# Redesigning a minibinder against an SDR family oxidoreductase

The target is an SDR family NAD(P)-dependent oxidoreductase from Eubacteriales, possibly one domain of it.

Target sequence: MFPPVHLNEKKLRSKLQEKTILITGASFGIGEKLTYLLADMKIHLILVARTEEKLLTMKREIEKKVAKVSVFQADLRNSEEIKELLKR

Starting binder: DEDLKEASEELYKLYMKLAYEKAEEKYKEKGLSAGELKRFIEMAEKFFRANYEFMLAMAEGPSELSEEELELFAIADDAAEQLN

Folding the sequences together gives this model.
């Protein structure tokens, strides 16, 4: 039904190496899957979601691999929380 | 900057691959219409764009995000939650 997606994992890894990647909605769903797929790369993951407990669990598991993780609890439907996060 | 742009394209492919897989799963479980699946994919694309713009804003310092861009974050987050 949907077109196949060709992924160049070597190119992705080389281009992302030592970069900082922000993932919103990281505590479940597509964001969670993306986060775990990137965990074996030498990158800094910034995970943002409404559920801090889940983010801390993910951080602990991912830091056993390769990536570094910083977590920020925020409700992205609240524009004031987004603005506060950006000030940092 | 060119390296970031190329990496963003590969991340987009990975993200869309995951979105397509999730849409297929939802289609089998809930019997979503073609219109609902198209809307799910459109929401996934908006989610990725919002994430990219957020990352750029953090790199540039004080926010230049419009209320429309902030609304895209909320829409994408709600769509991902709804489709999980």

Every structure here is a computed model, and each verdict on binding is read from those models, not from an experiment.

## L18I and F47Y

The first mutant swaps L18 in the binder's helix 1 and F47 in its helix 2. If tested, L18I with F47Y should come out ahead of the starting design. The start has no pose reliable enough to read, so there are no old contacts to compare. In the mutant, I18 sits against the target's I30, K33, L34 and L37, while the Y47 side chain hydrogen-bonds to the backbone of the target's T24 and rests on T24 and I30. The added hydroxyl probably helps, though the two swaps can't be separated. Both are kept.

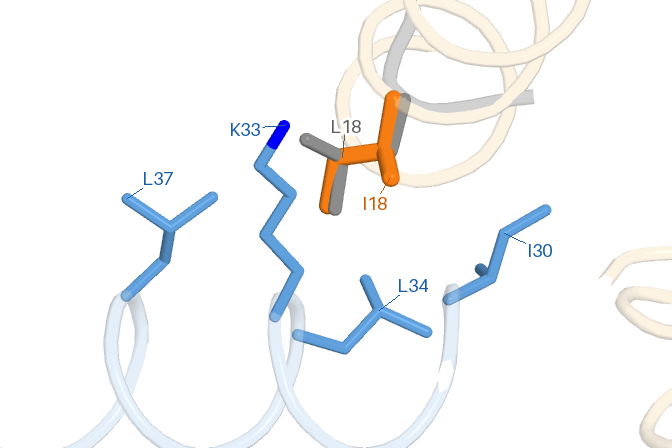
L18I, old side chain in gray and new in orange, with the target's I30, K33, L34 and L37 in blue. These views use one predicted model apiece and draw its polar contacts as dashes; a bond that most other predictions lack is treated as absent in the text.

## L4F and Y27L

Both swaps fall in helix 1. Applied to the best design so far, L4F with Y27L is predicted to disfavor binding strongly. L4 only grazes the target's L16 and I21, and Y27 has no lasting contact. The mutant's pose is too uncertain to show what F4 or L27 does, so the contacts don't explain the size of the drop. The best design so far stands.

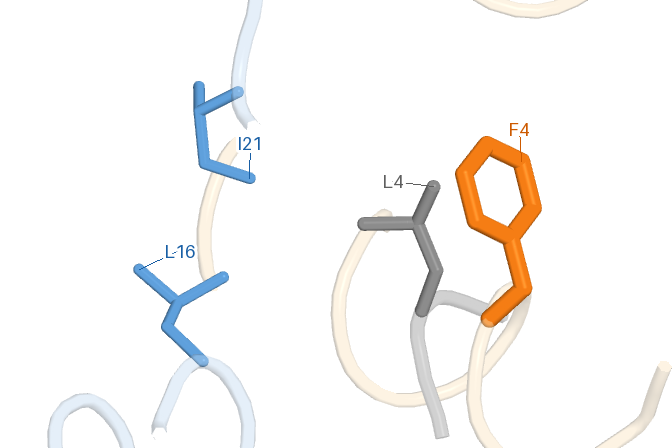
L4F beside the target's L16 and I21.

## Y15Q and A19M

These are helix 1 swaps again. Y15Q with A19M and binding to the target: the predicted direction is downward, by a plain margin. Y15 lies against the target's L34, and Q15 keeps only a slight touch there. A19 brushes the target's I30, and M19 loses even that. The binder's E10 gains a salt bridge to the target's K11, which doesn't rescue the mutant. Polar glutamine is probably a poorer partner for L34 than an aromatic ring. Neither swap is kept.

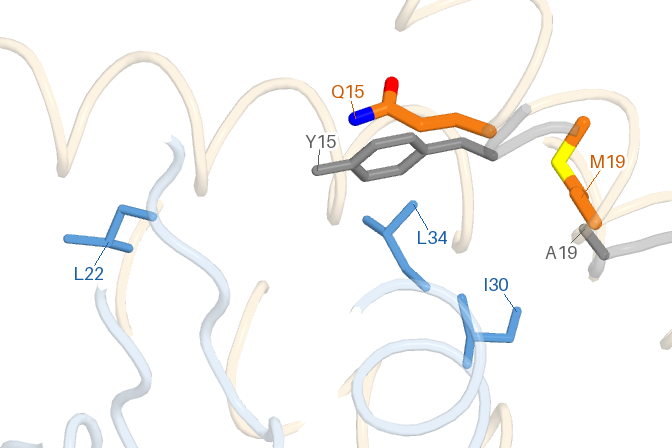
Y15Q and A19M near the target's L22, I30 and L34.

## M55Y and A80K

M55 is in helix 2 and A80 in helix 3. The binder bearing M55Y and A80K is predicted to engage the target far less tightly than the best design so far does. M55 packs against the target's I21 and L22, and A80 lightly touches its G25 and F28. No trustworthy pose remains for the mutant. A long, charged lysine may sit badly where a small alanine meets F28, but M55Y could equally be to blame. The previous design is retained.

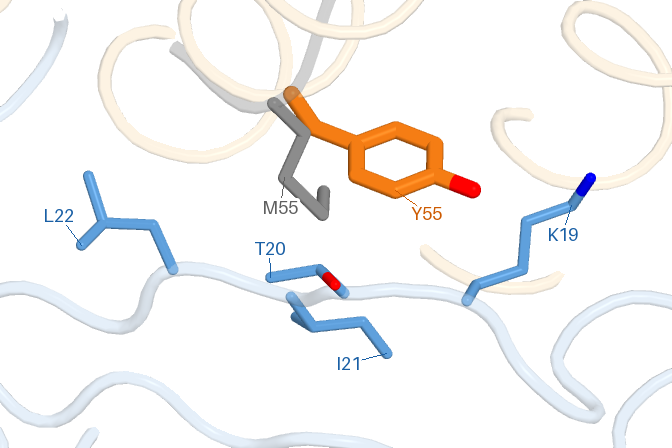
M55Y near the target's K19, T20, I21 and L22.

## I18L, A34E and Y47F

This mutant returns positions 18 and 47 to their starting residues and adds A34E in helix 2. If tested, it should come out behind the best design so far, by a plain margin. L18 holds the same target residues as I18: I30, K33, L34 and L37. Position 34 has no lasting contact either way. F47 still packs on the target's T24 but loses the hydrogen bond to its backbone and the contact with I30. The missing hydroxyl is the likeliest cost, though three swaps came together. I18, A34 and Y47 stay.

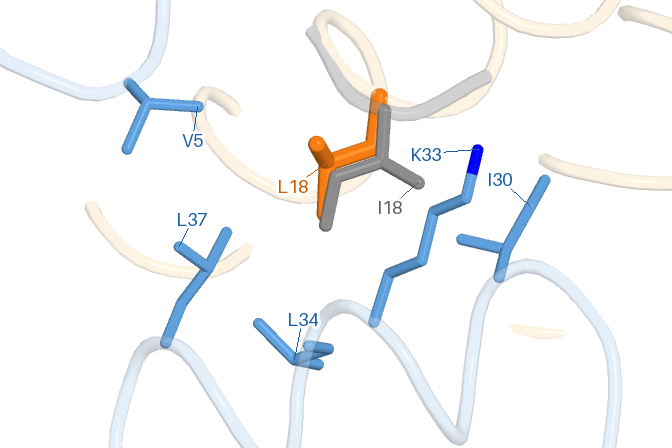
I18L near the target's V5, I30, K33, L34 and L37.

## E10D, Y47W and F54W

One helix 1 swap joins two in helix 2. Applied to the best design so far, the trio is predicted to disfavor binding strongly. The E10 side chain hydrogen-bonds to the backbone of the target's N8 and lies along N8, K11 and L12. Y47 has its bond at T24, and F54 fills a greasy patch of the target formed by L22, L76, I82, L85 and L86, with T24 alongside. The mutant has no dependable pose. Tryptophan is larger than either ring it replaces, so crowding is possible. None of the three is kept.

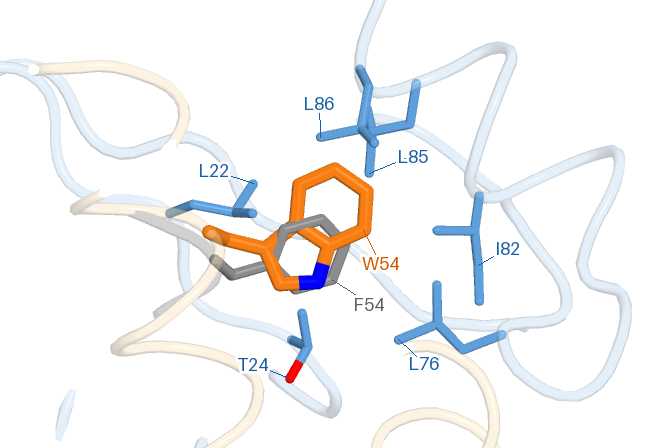
F54W among the target's L22, T24, L76, I82, L85 and L86.

## L11H and N51Q

L11 is in helix 1 and N51 in helix 2. L11H with N51Q and binding to the target: the predicted direction is steeply downward. L11 packs on the target's L12. The N51 side chain hydrogen-bonds both to T24 itself and to T24's backbone. The model of the mutant is too unsure to trace either replacement. Glutamine carries the same amide on a longer arm, which may spoil that pairing, but L11H is not ruled out as the cause. L11 and N51 remain.

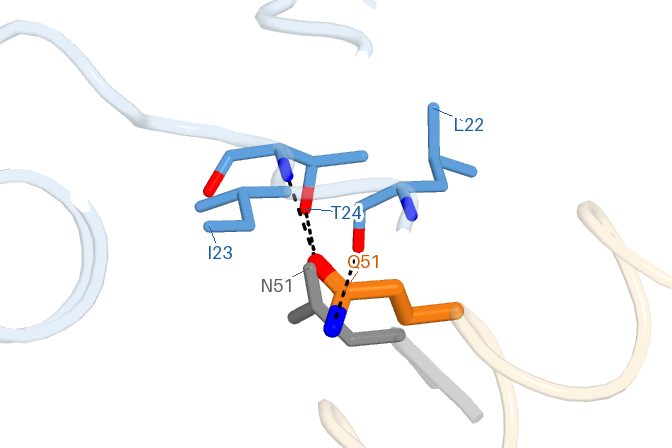
N51Q near the target's L22, I23 and T24.

## Y27W and M55I

Y27 is in helix 1, M55 in helix 2. The binder bearing Y27W and M55I is predicted to engage the target far less tightly than the best design so far does. Y27 has no lasting contact to lose, while M55 packs on the target's I21 and L22. Isoleucine is greasy too, so polarity can't account for the fall, and without a reliable pose the contacts offer no other reason. Both swaps are dropped.

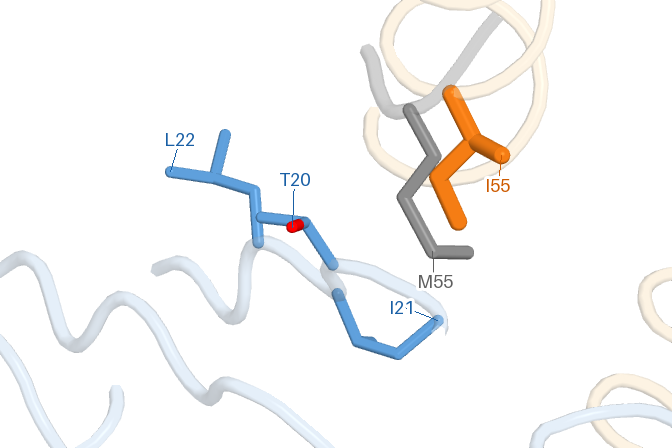
M55I near the target's T20, I21 and L22.

## D1S, D3E and D77E

Two swaps lie at the binder's N-terminus, and D77E is in helix 3. If tested, this mutant should come out ahead of the best design so far, by a plain margin. D1 and D3 both form salt bridges with the target's K19; S1 has no lasting contact, and E3 merely grazes K19. D77 has a salt bridge to the target's R77. E77 trades it for one to R50 while packing on R50, L76 and R77, still near the like-charged D75. Glutamate's extra length probably helps it reach R50. All three swaps are carried forward.

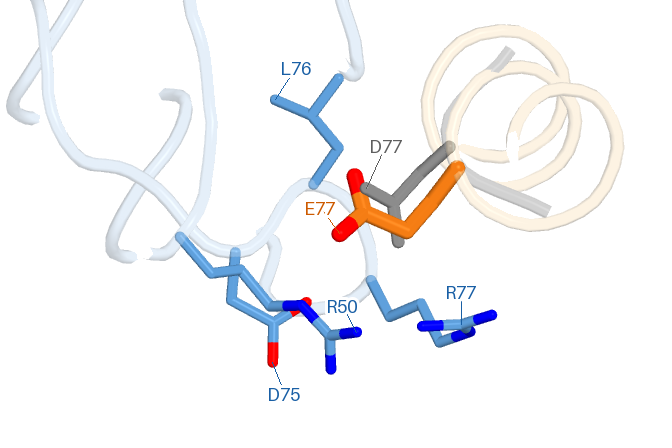
D77E near the target's R50, D75, L76 and R77.

## E10Q and A76I

E10 is in helix 1 and A76 in helix 3. Applied to the best design so far, E10Q with A76I is predicted to disfavor binding strongly. E10 now has a salt bridge to the target's K11 and packs on K11, L12 and K15. Q10 keeps the packing but, being neutral, loses the salt bridge. I76 packs more firmly than A76 on the target's T24 and L76, so added contact there doesn't save the mutant. The lost charge is a plausible cause. E10 and A76 stay.

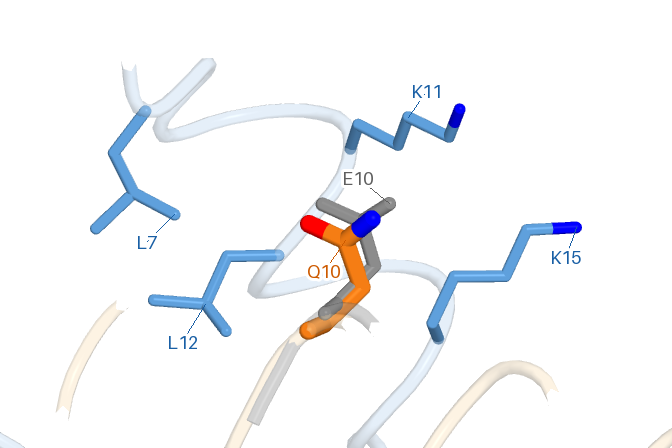
E10Q near the target's L7, K11, L12 and K15.

## F54S, A59H and A76N

The first two swaps are in helix 2, the third in helix 3. F54S, A59H and A76N and binding to the target: the predicted direction is downward, by a plain margin. F54 covers the target's L22, T24, L76, L85 and L86; S54 just brushes L22 and L86. Meanwhile the H59 side chain gains a hydrogen bond to the backbone of the target's T20, and N76 gains one to T24. Small, polar serine probably leaves the greasy patch underfilled, and the new bonds don't compensate. The best design so far is unchanged.

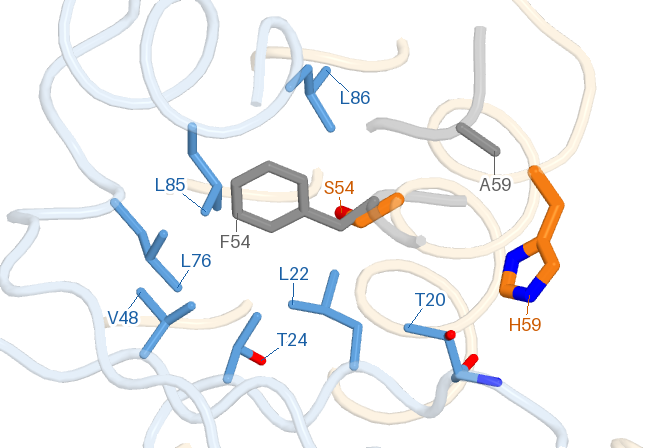
F54S and A59H near the target's T20, L22, T24, V48, L76, L85 and L86.

## E10R, A59V and E77K

These swaps sit in helices 1, 2 and 3 respectively. The binder bearing them is predicted to engage the target far less tightly than the best design so far does. E10 pairs with the target's K11 and E77 with its R50, while A59 has no lasting contact. No reliable pose is left. Both charge reversals put a positive side chain where the target is already positive, so repulsion is a reasonable inference. All three original residues stay.

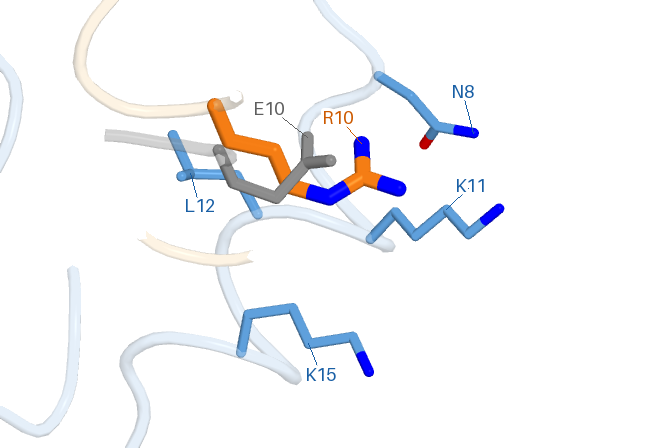
E10R near the target's N8, K11, L12 and K15.

## K22P and L83E

K22 is within helix 1, L83 in helix 3. If tested, K22P with L83E should come out far behind the best design so far. K22 makes no lasting contact, and L83 packs on the target's I30. The mutant has no credible pose. Proline tends to break helices, and glutamate would set a charge against greasy I30; either could be responsible. Neither swap is adopted.

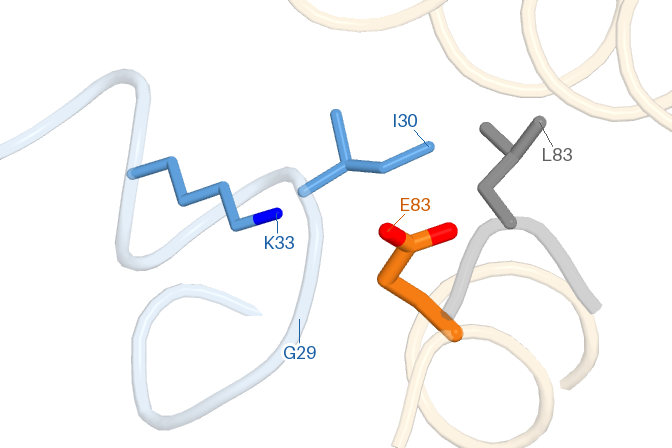
L83E near the target's G29, I30 and K33.

## A7L, L11V and K22E

All three swaps are in helix 1. Applied to the best design so far, they are predicted to disfavor binding strongly. L7 reaches the target's L16 and I21 as well as K19, which A7 already touched. V11 only skims L16 and I21, where L11 packs properly. E22 gains a salt bridge to the target's K33, but the binder's E21 loses its own to the same residue. Valine's smaller side chain may cost something at position 11, yet the contacts don't explain so large a drop. The earlier residues are retained.

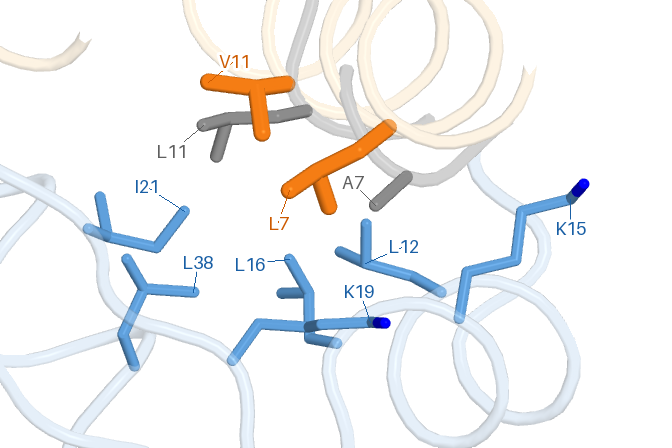
A7L and L11V near the target's L12, K15, L16, K19, I21 and L38.

## E21D and K22D

These are neighbors in helix 1. E21D with K22D and binding to the target: the predicted direction is steeply downward. The salt bridge to the target's K33 changes hands, from E21 to D22, while D21 is left without a lasting contact. Elsewhere, the binder's N51 stops packing on the target's T24, and its M58 leaves I46. With the salt bridge preserved overall, the contacts give no clear reason for the fall. E21 and K22 stay.

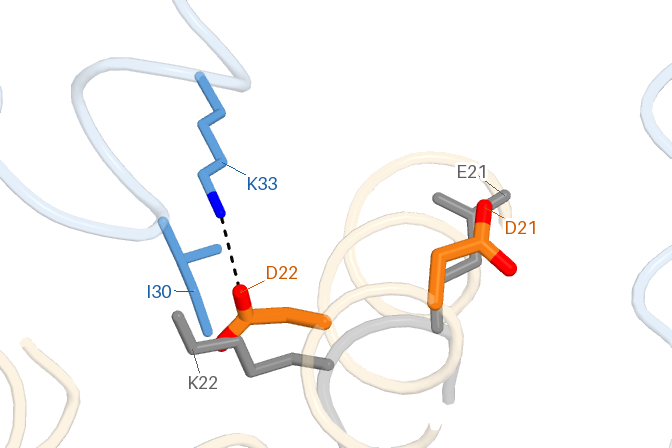
E21D and K22D near the target's I30 and K33.

## F54L and D78E

F54 is in helix 2 and D78 in helix 3. The binder bearing F54L and D78E is predicted to engage the target more tightly than the best design so far does, by a plain margin. Yet L54 packs only on the target's L22, giving up T24, L76, L85 and L86, and E78 grazes R77 where D78 had a salt bridge. Small gains elsewhere include the binder's L32 reaching the target's F2. The contacts don't explain the improvement. Both swaps are carried forward.

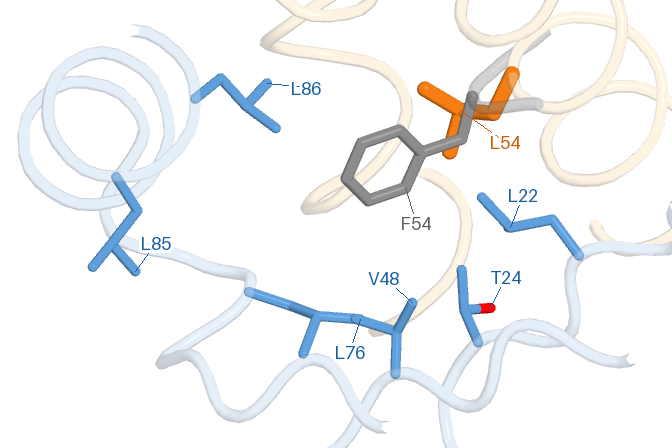
F54L near the target's L22, T24, V48, L76, L85 and L86.

## P62I, F73I and E81D

P62 is in a loop; the other two are in helix 3. If tested, this mutant should come out ahead of the best design so far, by a plain margin. Position 62 lightly touches the target's L86 before and after. F73 packs on the target's V48, L76 and I82, and I73 keeps only I82. E81 has a salt bridge to the target's R77, which D81 loses. Again the listed contacts shrink while the prediction improves, and they don't say why. All three swaps are kept.

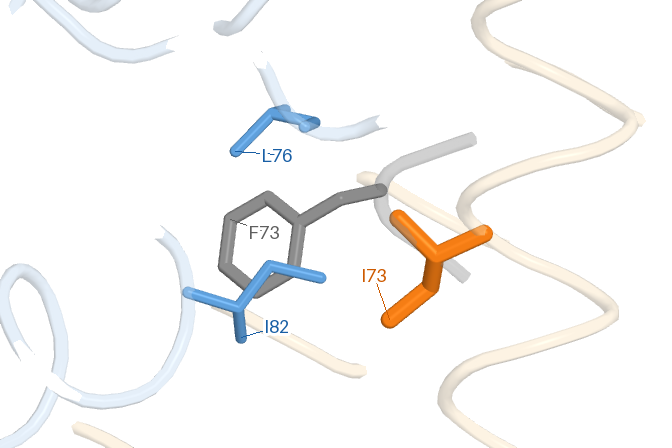
F73I near the target's L76 and I82, with the old binder laid onto the new pose.

## K17Y, E24R and K30Q

All three swaps are in helix 1. Applied to the best design so far, they are predicted to be about binding-neutral. K17 packs on the target's V5, and Y17 adds L7. Position 24 packs on the target's F2 as either glutamate or arginine, and position 30 has no lasting contact. Contacts at the swapped sites barely suffer, which fits the flat result. The best design so far stays as it was.

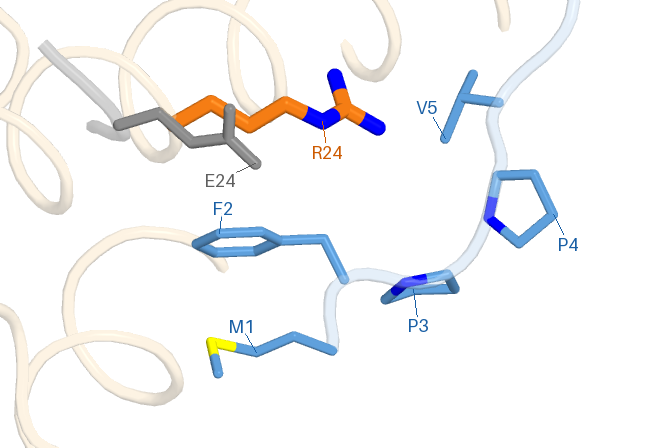
E24R near the target's M1, F2, P3, P4 and V5.

## The final design

The overall best is the P62I, F73I and E81D mutant, with the earlier kept swaps beneath it. It is predicted to be far better than the start, with a confident modelled interface.

Final binder: SEELKEASEELYKLYMKIAYEKAEEKYKEKGLSAGELKRFIEMAEKYFRANYELMLAMAEGISELSEEELELIAIAEEAADQLN

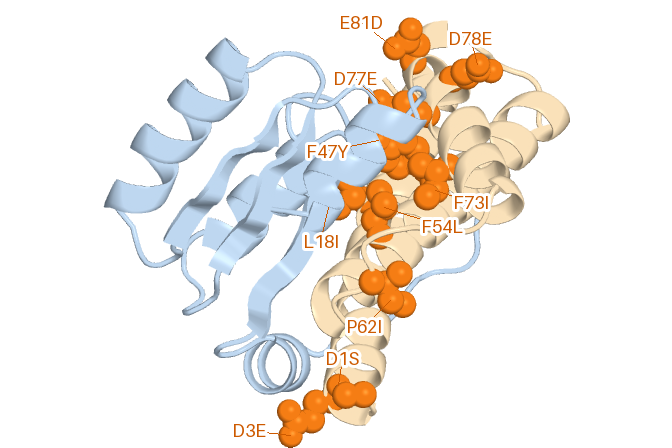
The whole final complex, target in pale blue and binder in pale orange, with side chains that differ from the start as orange spheres.

## What this target wants from a binder

The predictions favor a greasy helix 1 face: L11, L14, Y15 and I18 against the target's I30, L34 and L37 and their neighbors, with Y20 near F2. Leucine at 18 makes the same contacts as isoleucine. At position 10 they favor glutamate, beside the target's K11 and K15; aspartate, glutamine and arginine all came out far behind, though always with other swaps.

In helix 2, Y47 and N51 supply hydrogen bonds around the target's T24, and M55 packs on I21 and L22. No replacement tried at these three positions helped, apart from the original F47Y. Position 54 seems to suit a mid-sized greasy residue: leucine arrived with a gain, serine and tryptophan with losses, all in company.

In helix 3, E77 suits the target's R50, and I73 packs on I82. The predictions warn against positive charge at 10 and 77, and against proline, glutamate or aspartate at 22, though no swap there was tested alone. More contact is not a dependable guide either: two of the gains came as listed contacts at the swapped sites thinned out.